# Fitting a minibinder to a Burkholderiaceae sulfotransferase domain

A histidine sits on a helix at one side of this binding site, close to a cysteine and several hydrophobic residues. Its ring can both pack against a partner and form hydrogen bonds. It belongs to our target, a sulfotransferase domain superfamily protein from Burkholderiaceae, which we approach with a 75-residue minibinder. Nothing here was measured: both the structures and the effects of mutations are computed predictions.

Target sequence: MFILFGSPRSGTTLFKEALNLHSGIFIPNQTTFISPIAHVLGCISDWAVARRLIVEIITSADDFAEVLQPYISAAEVETAVTGAEPTLAGVLSAIYARMAHNTGRRIGGDKTPDDLLSIRKLEQVGLLDSDLRFLHIVRDVRGALSSLKHVSWAPTGIEEYFPRLWNYTNLHLFKTMHARDNYLLVRYEDLVDDPRRVLGQASEFLGLPFEEAMLDSTNRAPALRYDQSHLNLSRPFLAERANSWKHELAPDFQSHCENTAHEALQEFGYL

Starting binder: MLKEYSYWIEVHVLTEDEDGELEGSYKFEPVKTEKEALELAEKYKKEALDKGAKLVEVDIYKLPGKKIKTVSAIS

Predicted starting complex, target first:
Amino acid sequence: MFILFGSPRSGTTLFKEALNLHSGIFIPNQTTFISPIAHVLGCISDWAVARRLIVEIITSADDFAEVLQPYISAAEVETAVTGAEPTLAGVLSAIYARMAHNTGRRIGGDKTPDDLLSIRKLEQVGLLDSDLRFLHIVRDVRGALSSLKHVSWAPTGIEEYFPRLWNYTNLHLFKTMHARDNYLLVRYEDLVDDPRRVLGQASEFLGLPFEEAMLDSTNRAPALRYDQSHLNLSRPFLAERANSWKHELAPDFQSHCENTAHEALQEFGYL
Amino acid sequence: MLKEYSYWIEVHVLTEDEDGELEGSYKFEPVKTEKEALELAEKYKKEALDKGAKLVEVDIYKLPGKKIKTVSAIS
């Protein structure tokens, strides 16, 4: 199993959908059960009790019927959880391995929700210390901030604190994981500029050969094409979009990013 | 079993260390009712601000996992 991580506006959905075109890769739509499972395991030491509650959480969630049930039955969830190692990574590995098997795929993965604060959660629930593979996509904070300002759900005043949180979150993950064999960092800019190389590298990291289908933008998530936050999913990789912040983001916001996110910008080769 | 864990809160706090670098913390706590969750979220927000937090975010979830409210502050 693998985890795909990225902060907001870093191209995580684009990367997920491109990976999902690989015949050996299975990534479901966003799930809600990882946090409740981690909570149960943190509060309940009796595995017999914990595993029953975990099965109930997964099979009772709205996203079970809508997202997971095409790929795993409630009975299969019970069997997978009962036979799992009593850890978050163990439970997730058992479930995602079953879904991958049921779909004729080699490996299952989860795209974490984009956020700026969850890195300490992932650490404290034992995911960062696990044998799970981690794919980390990063985007230049100036590009991410430019993209964020165009969405209607962005909080007023986000510009002030977003670069500092971006710097914190991405550096914490990198510093924790970069020396491990189960971690791969990619840049959004590299994905859109040379998608064959980046997707080839990601496929090799997952133990799979590259597949040409991963480059085909016309087959990416047809149901998501009509969502405004995902309009770029059905388009070619747009390298010029990665640099549009140089003209679209106000100079004061560019300077603010450079000052408050300097360490991460330097580390990831943006400066 | 879900009724005993009907609600939980997740608390994310960012502080500065002596060198001005951000330092993050996370905790979660089960609660029986939405009213108790809201009260506890406001309590944790206030406690974090009183300790000099730069950011606090408290998310309230209803099992099986729906986020129903966020209580937050930036200083």

The histidine is the target's His39, and its neighbors include Cys43, Ile44 and Ile57. Elsewhere on the target, Leu117 lies in a loop near Lys121 and a helix carrying Tyr161, Arg164, Leu165 and Tyr168. The binder meets this surface with four strands and several loops.

All mutations are in the binder. Each mutant is built on the best design so far, the working design, and compared with it.

## 1. E16L and P64L

With E16L and P64L, the modelled interaction gets much weaker. Glu16, on the binder's first strand, formed a salt bridge with the target's Arg164. Leucine has no charge to offer and finds no steady contact, and the backbone hydrogen bond from binder Gly20 to that arginine also goes. In a binder loop, Leu64 rests on the target's Ser60, where proline lay against Ile57 and Ala61. Either change could be costly.

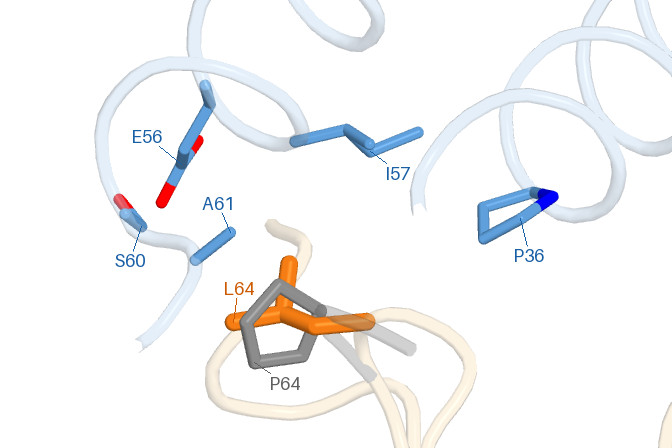
P64L near target Ile57, Ser60 and Ala61, with the old side chain in gray, the new one in orange and target residues in blue. In every panel, a dashed line is a polar contact in that particular model; the text counts only contacts that most of the models share.

## 2. E16N and L22F

Pairing E16N with L22F is predicted to diminish binding sharply. Asparagine removes the charge that faced the target's Arg164, while phenylalanine enlarges a second-strand leucine that nestled against Arg164 and Tyr168. The mutant has no reliable placement on the target, so its contacts cannot be read.

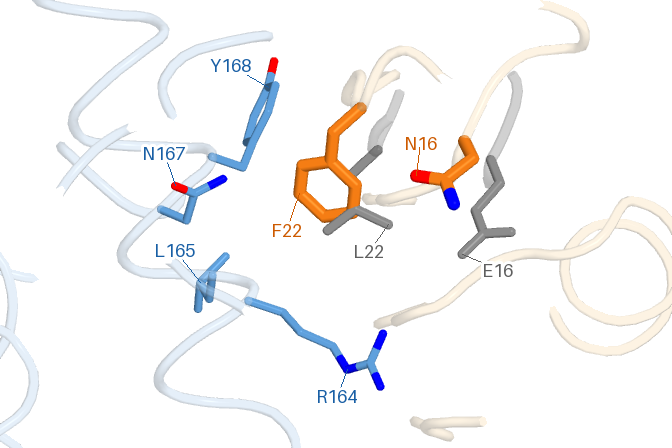
L22F and E16N beside target Arg164, Leu165, Asn167 and Tyr168.

## 3. E23Q and F28R

The E23Q and F28R mutant comes out ahead in the prediction. Both positions are on the second strand. Glu23 had no steady contact, and glutamine only grazes the target's Tyr168. Phe28 covered the target's His39, Gly42 and Cys43, whereas arginine lies against Ala38.

New packing appears elsewhere: binder Tyr5 meets target Cys43, and binder Trp8 and Tyr61 meet target Ser35. Replacing the rigid ring with a flexible chain may let this region settle closer. Both mutations enter the working design.

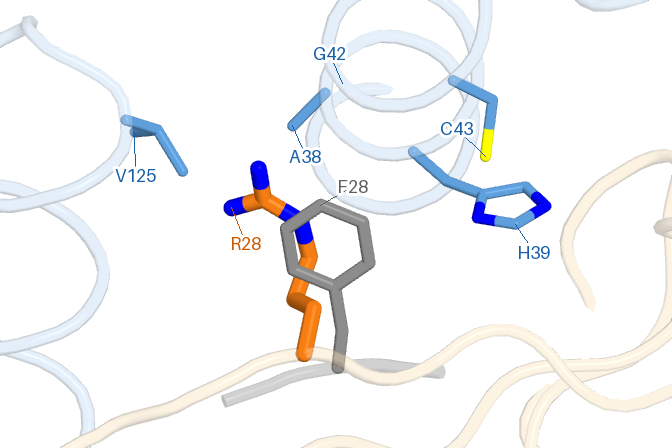
F28R among target Ala38, His39, Gly42 and Cys43.

## 4. L2S, L63S and S75V

Combining L2S, L63S and S75V makes the modelled interaction far weaker. Both leucines sit in loops, Leu2 against the target's Leu53 and Leu63 against its His39 and Ile57. The small, polar serines keep none of this packing. The hydrogen bond from binder Tyr5's backbone to target His39 disappears too, as does Gly20's to Arg164. Val75, at the binder's end, gains a backbone hydrogen bond to target Tyr161, apparently too little to compensate.

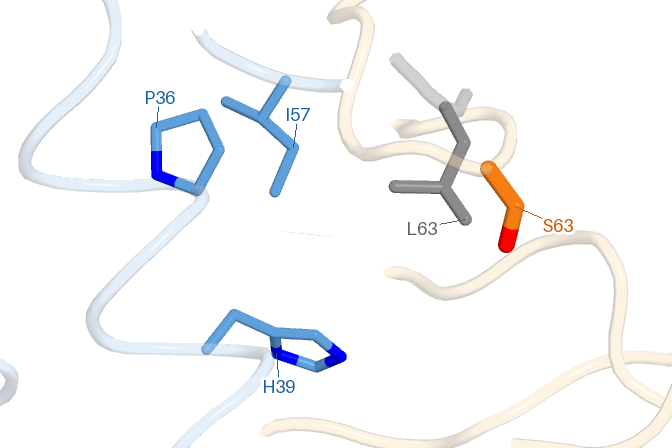
L63S next to target Pro36, His39 and Ile57.

## 5. L2M and E57D

L2M with E57D leaves predicted binding about level. Methionine keeps the contact with the target's Leu53 and also reaches Ile44, while the shorter acid on the third strand still touches target Leu117. Binder His12 gains packing on target Lys121, but binder Glu10 loses a hydrogen bond to target Ser35. These conservative swaps seem tolerated, though neither is kept.

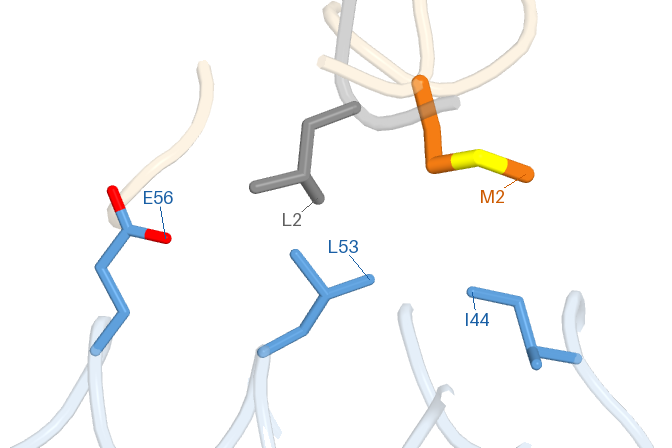
L2M near target Ile44, Leu53 and Glu56.

## 6. L2F, E10A and P30D

Together, L2F, E10A and P30D fall well behind in the prediction. Phe2 reaches the same target residues as methionine did. Alanine, however, gives up first-strand Glu10's salt bridge to the target's Lys121 and its hydrogen bond to Ser35.

On the second strand, Asp30 trades proline's packing on target Cys43 for a hydrogen bond to His39. Binder Arg28 bonds to that histidine too, while Tyr5 loses its own bond there. The missing charge pair and this rearrangement are both plausible causes.

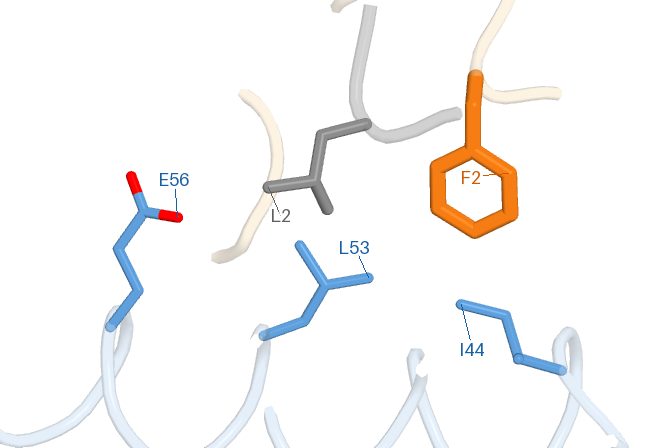
L2F beside target Ile44, Leu53 and Glu56.

## 7. L2M, E10F and I74L

The modelled interaction gets much weaker when L2M, E10F and I74L are combined, and no dependable bound arrangement emerges. Met2 was tolerated earlier, which shifts suspicion to the others. Phenylalanine puts a bulky, uncharged ring where Glu10 paired with the target's Lys121. I74L reshapes a fourth-strand side chain that rested on target Tyr161, and it may contribute as well.

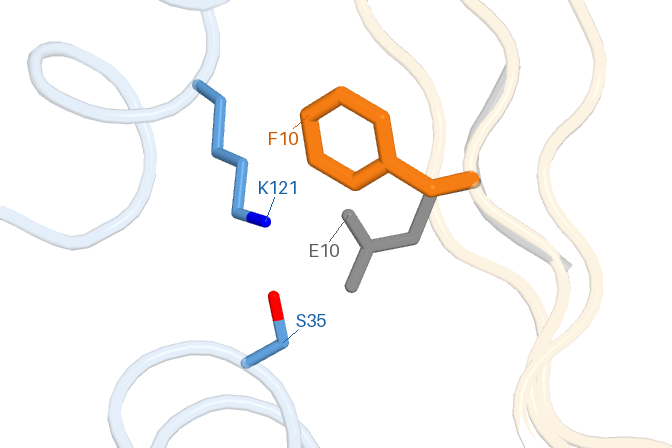
E10F overlaid on the working design's pose, near target Ser35 and Lys121.

## 8. W8H and P30L

W8H plus P30L is predicted to diminish binding greatly. Trp8, on the first strand, spread its broad ring over the target's Ser35, Pro36 and His39, a surface the smaller, more polar histidine would probably cover less well. Leu30 adds bulk where proline met target Cys43. The mutant's position is too uncertain to tell which matters more.

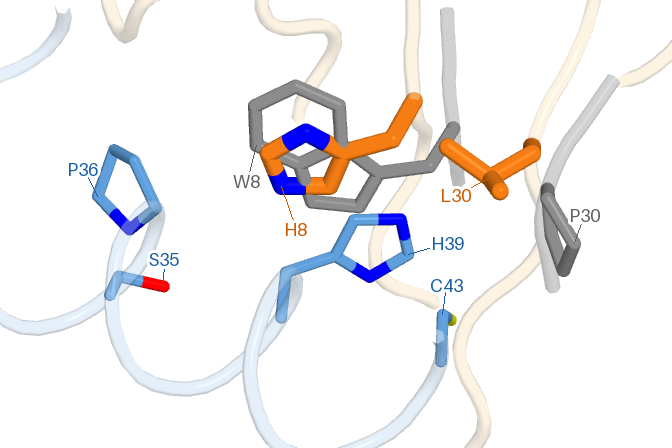
W8H and P30L with target Ser35, Pro36, His39 and Cys43.

## 9. E16Q and L63A

The mutant carrying E16Q and L63A comes out far behind in the prediction. Glutamine resembles glutamate in shape but lacks its charge, and it loses hold of the target's Arg164. Alanine no longer reaches target His39 or Ile57. As in the mutant with Ser63, binder Tyr5 loses its hydrogen bond to His39 and Trp8 slips off target Ser35, suggesting that Leu63 helps seat this side of the binder.

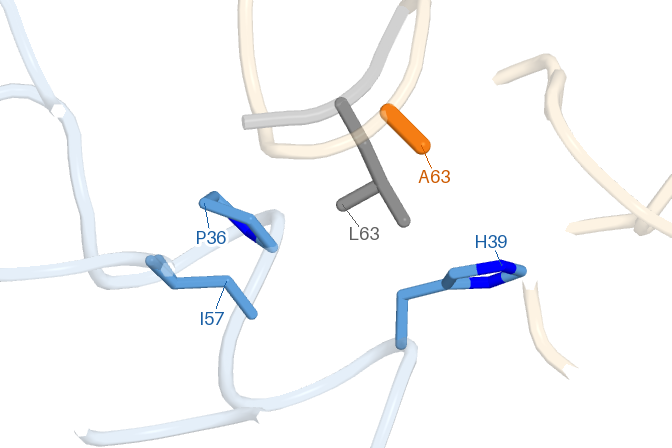
L63A facing target Pro36, His39 and Ile57.

## 10. Y7F and L14K

Under Y7F and L14K, both on the first strand, the modelled interaction becomes far weaker, with no trustworthy pose. Tyr7 only brushed the target's His39, whereas Leu14 sat against its Leu117, Leu165 and Tyr168. Lysine is the likelier cause, since it would bring a positive charge into a hydrophobic patch close to the target's own Arg164.

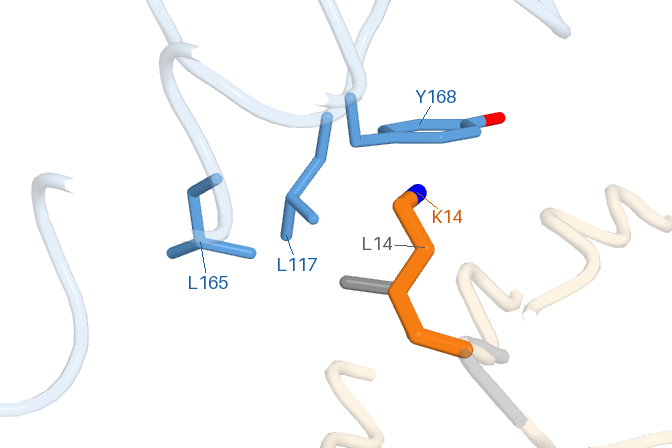
L14K superimposed on the working design's pose, beside target Leu117, Leu165 and Tyr168.

## 11. L14F, P30A and K54Y

L14F, P30A and K54Y together are predicted to boost binding. Phe14 keeps leucine's partners, the target's Leu117, Leu165 and Tyr168, and offers them a larger nonpolar face. On the third strand, Lys54 had no steady contact, but tyrosine packs against target Tyr161 and Arg164. Ala30 just skims target His39 and Cys43.

The added aromatic packing is a reasonable explanation, although no single mutation can take the credit. All three join the working design.

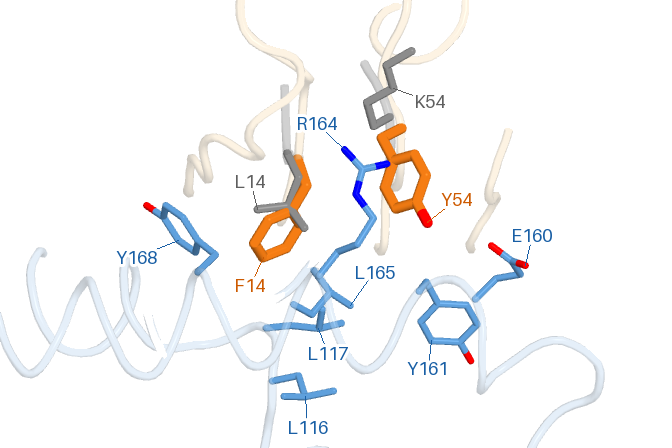
L14F and K54Y against target Leu117, Tyr161, Arg164, Leu165 and Tyr168.

## 12. Y5Q and I74F

The prediction hardly moves with Y5Q and I74F. In the binder's opening loop, Gln5 keeps the backbone hydrogen bond to the target's His39, which needs no aromatic ring. It still touches target Cys43 but gives up Ile44. Phe74 spreads from target Tyr161 onto Gly157 and Glu160. The wider contact brings no net gain, and the working design stays as it is.

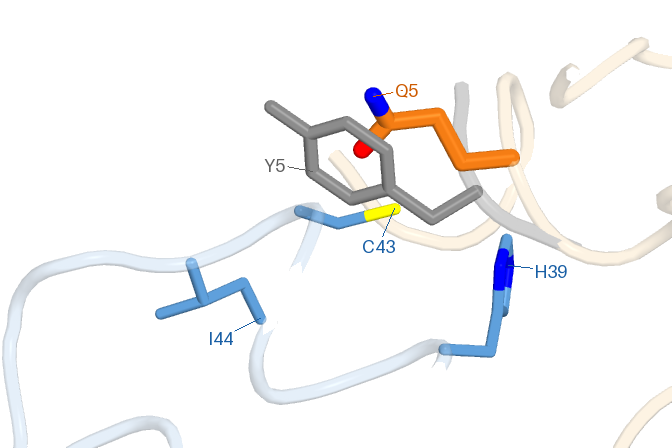
Y5Q alongside target His39, Cys43 and Ile44.

## 13. H12R and R28Y

Introducing H12R and R28Y weakens the modelled interaction severely. His12, on the first strand, hydrogen-bonded to the backbone of the target's Leu117 and packed on Leu117, Ser118 and Lys121. Arginine retains only the Leu117 packing. Tyr28 lies against target His39 and Lys121, without Arg28's hydrogen bond to the Ala38 backbone.

The whole binder shifts, pulling its Phe14 off Leu117 and its Tyr5 off Cys43. The two lost hydrogen bonds may have helped hold it in register.

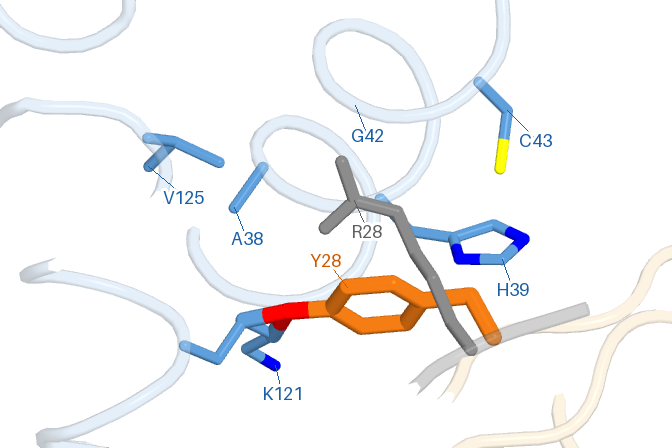
R28Y near target Ala38, His39, Cys43 and Lys121.

## 14. F14L, E16I and L55E

F14L, E16I and L55E put the mutant behind in the prediction, though less dramatically. The restored Leu14 touches the same target residues as phenylalanine. Third-strand Glu55 keeps leucine's contact with the target's Leu117 and adds a hydrogen bond to Tyr161. Ile16 loses the salt bridge to target Arg164, a likely cost, but the smaller residue at 14 or the new charge at 55 could also matter.

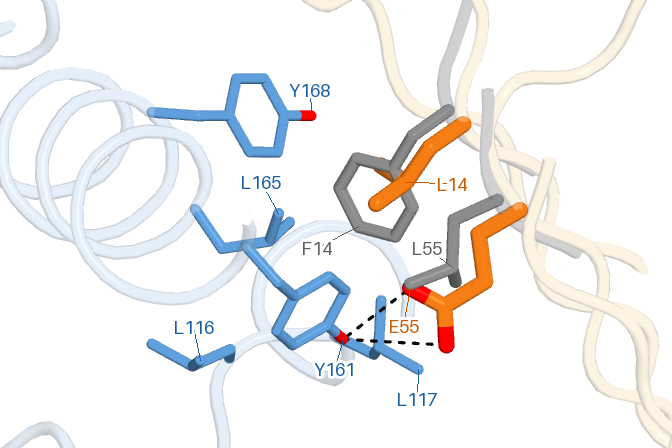
F14L and L55E around target Leu117, Tyr161, Leu165 and Tyr168.

## 15. E21A, R28L and L55S

The combination of E21A, R28L and L55S is predicted to diminish binding substantially. Second-strand Glu21 had only a glancing contact with the target's Asn167, which alanine drops. Leu28 packs on target His39 and Cys43, much as the original phenylalanine did, but its side chain cannot hydrogen-bond to Ala38. Ser55 loses target Leu117, and binder His12 loses its bond to that residue's backbone, so two parts of the interface appear to suffer.

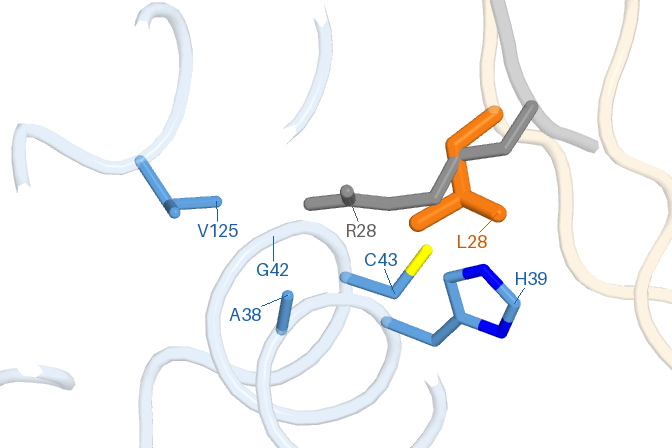
R28L beside target Ala38, His39, Gly42 and Cys43.

## The resulting design

The best design overall is the mutant from section 11, carrying L14F, E23Q, F28R, P30A and K54Y. It comes out far ahead of the start in the prediction, with a confidently modelled interface.

Final binder: MLKEYSYWIEVHVFTEDEDGELQGSYKREAVKTEKEALELAEKYKKEALDKGAYLVEVDIYKLPGKKIKTVSAIS

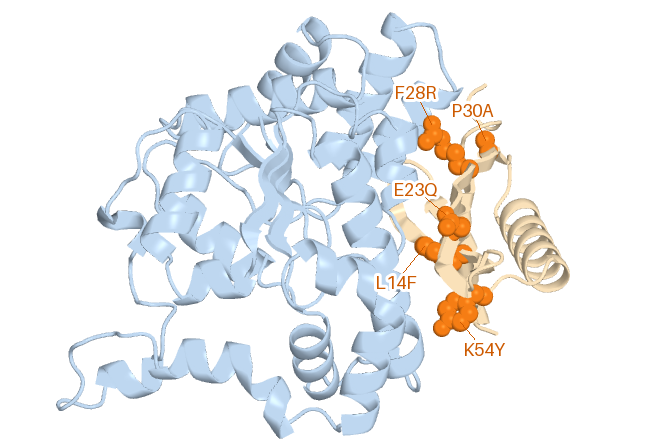
The final complex, with the target in pale blue, the binder in pale orange and side chains that differ from the start as orange spheres.

## What this target wants

Every mutant changed several positions, so these preferences are inferences. The predictions favor a hydrophobic residue at binder position 14, against the target's Leu117, Leu165 and Tyr168, with phenylalanine in the best design. Nearby, they favor Leu55 on target Leu117, His12 bonded to its backbone, and Tyr54 against target Tyr161 and Arg164.

They also favor two acids on the binder: Glu10 for the target's Lys121 and Glu16 for its Arg164. Every mutant that removed either fell behind.

Around the target's His39, the preferred binder residues are a broad Trp8, a hydrophobic Leu63 and an Arg28 that can reach the target's Ala38 backbone. Binder positions 2, 5, 57 and 74 look more forgiving, although extra contacts there brought no clear benefit.

The changes to avoid, according to the predictions, are neutralizing the two acids, placing lysine at 14, shrinking Trp8 or Leu63, and replacing the hydrogen-bonding His12 and Arg28 with side chains that only pack.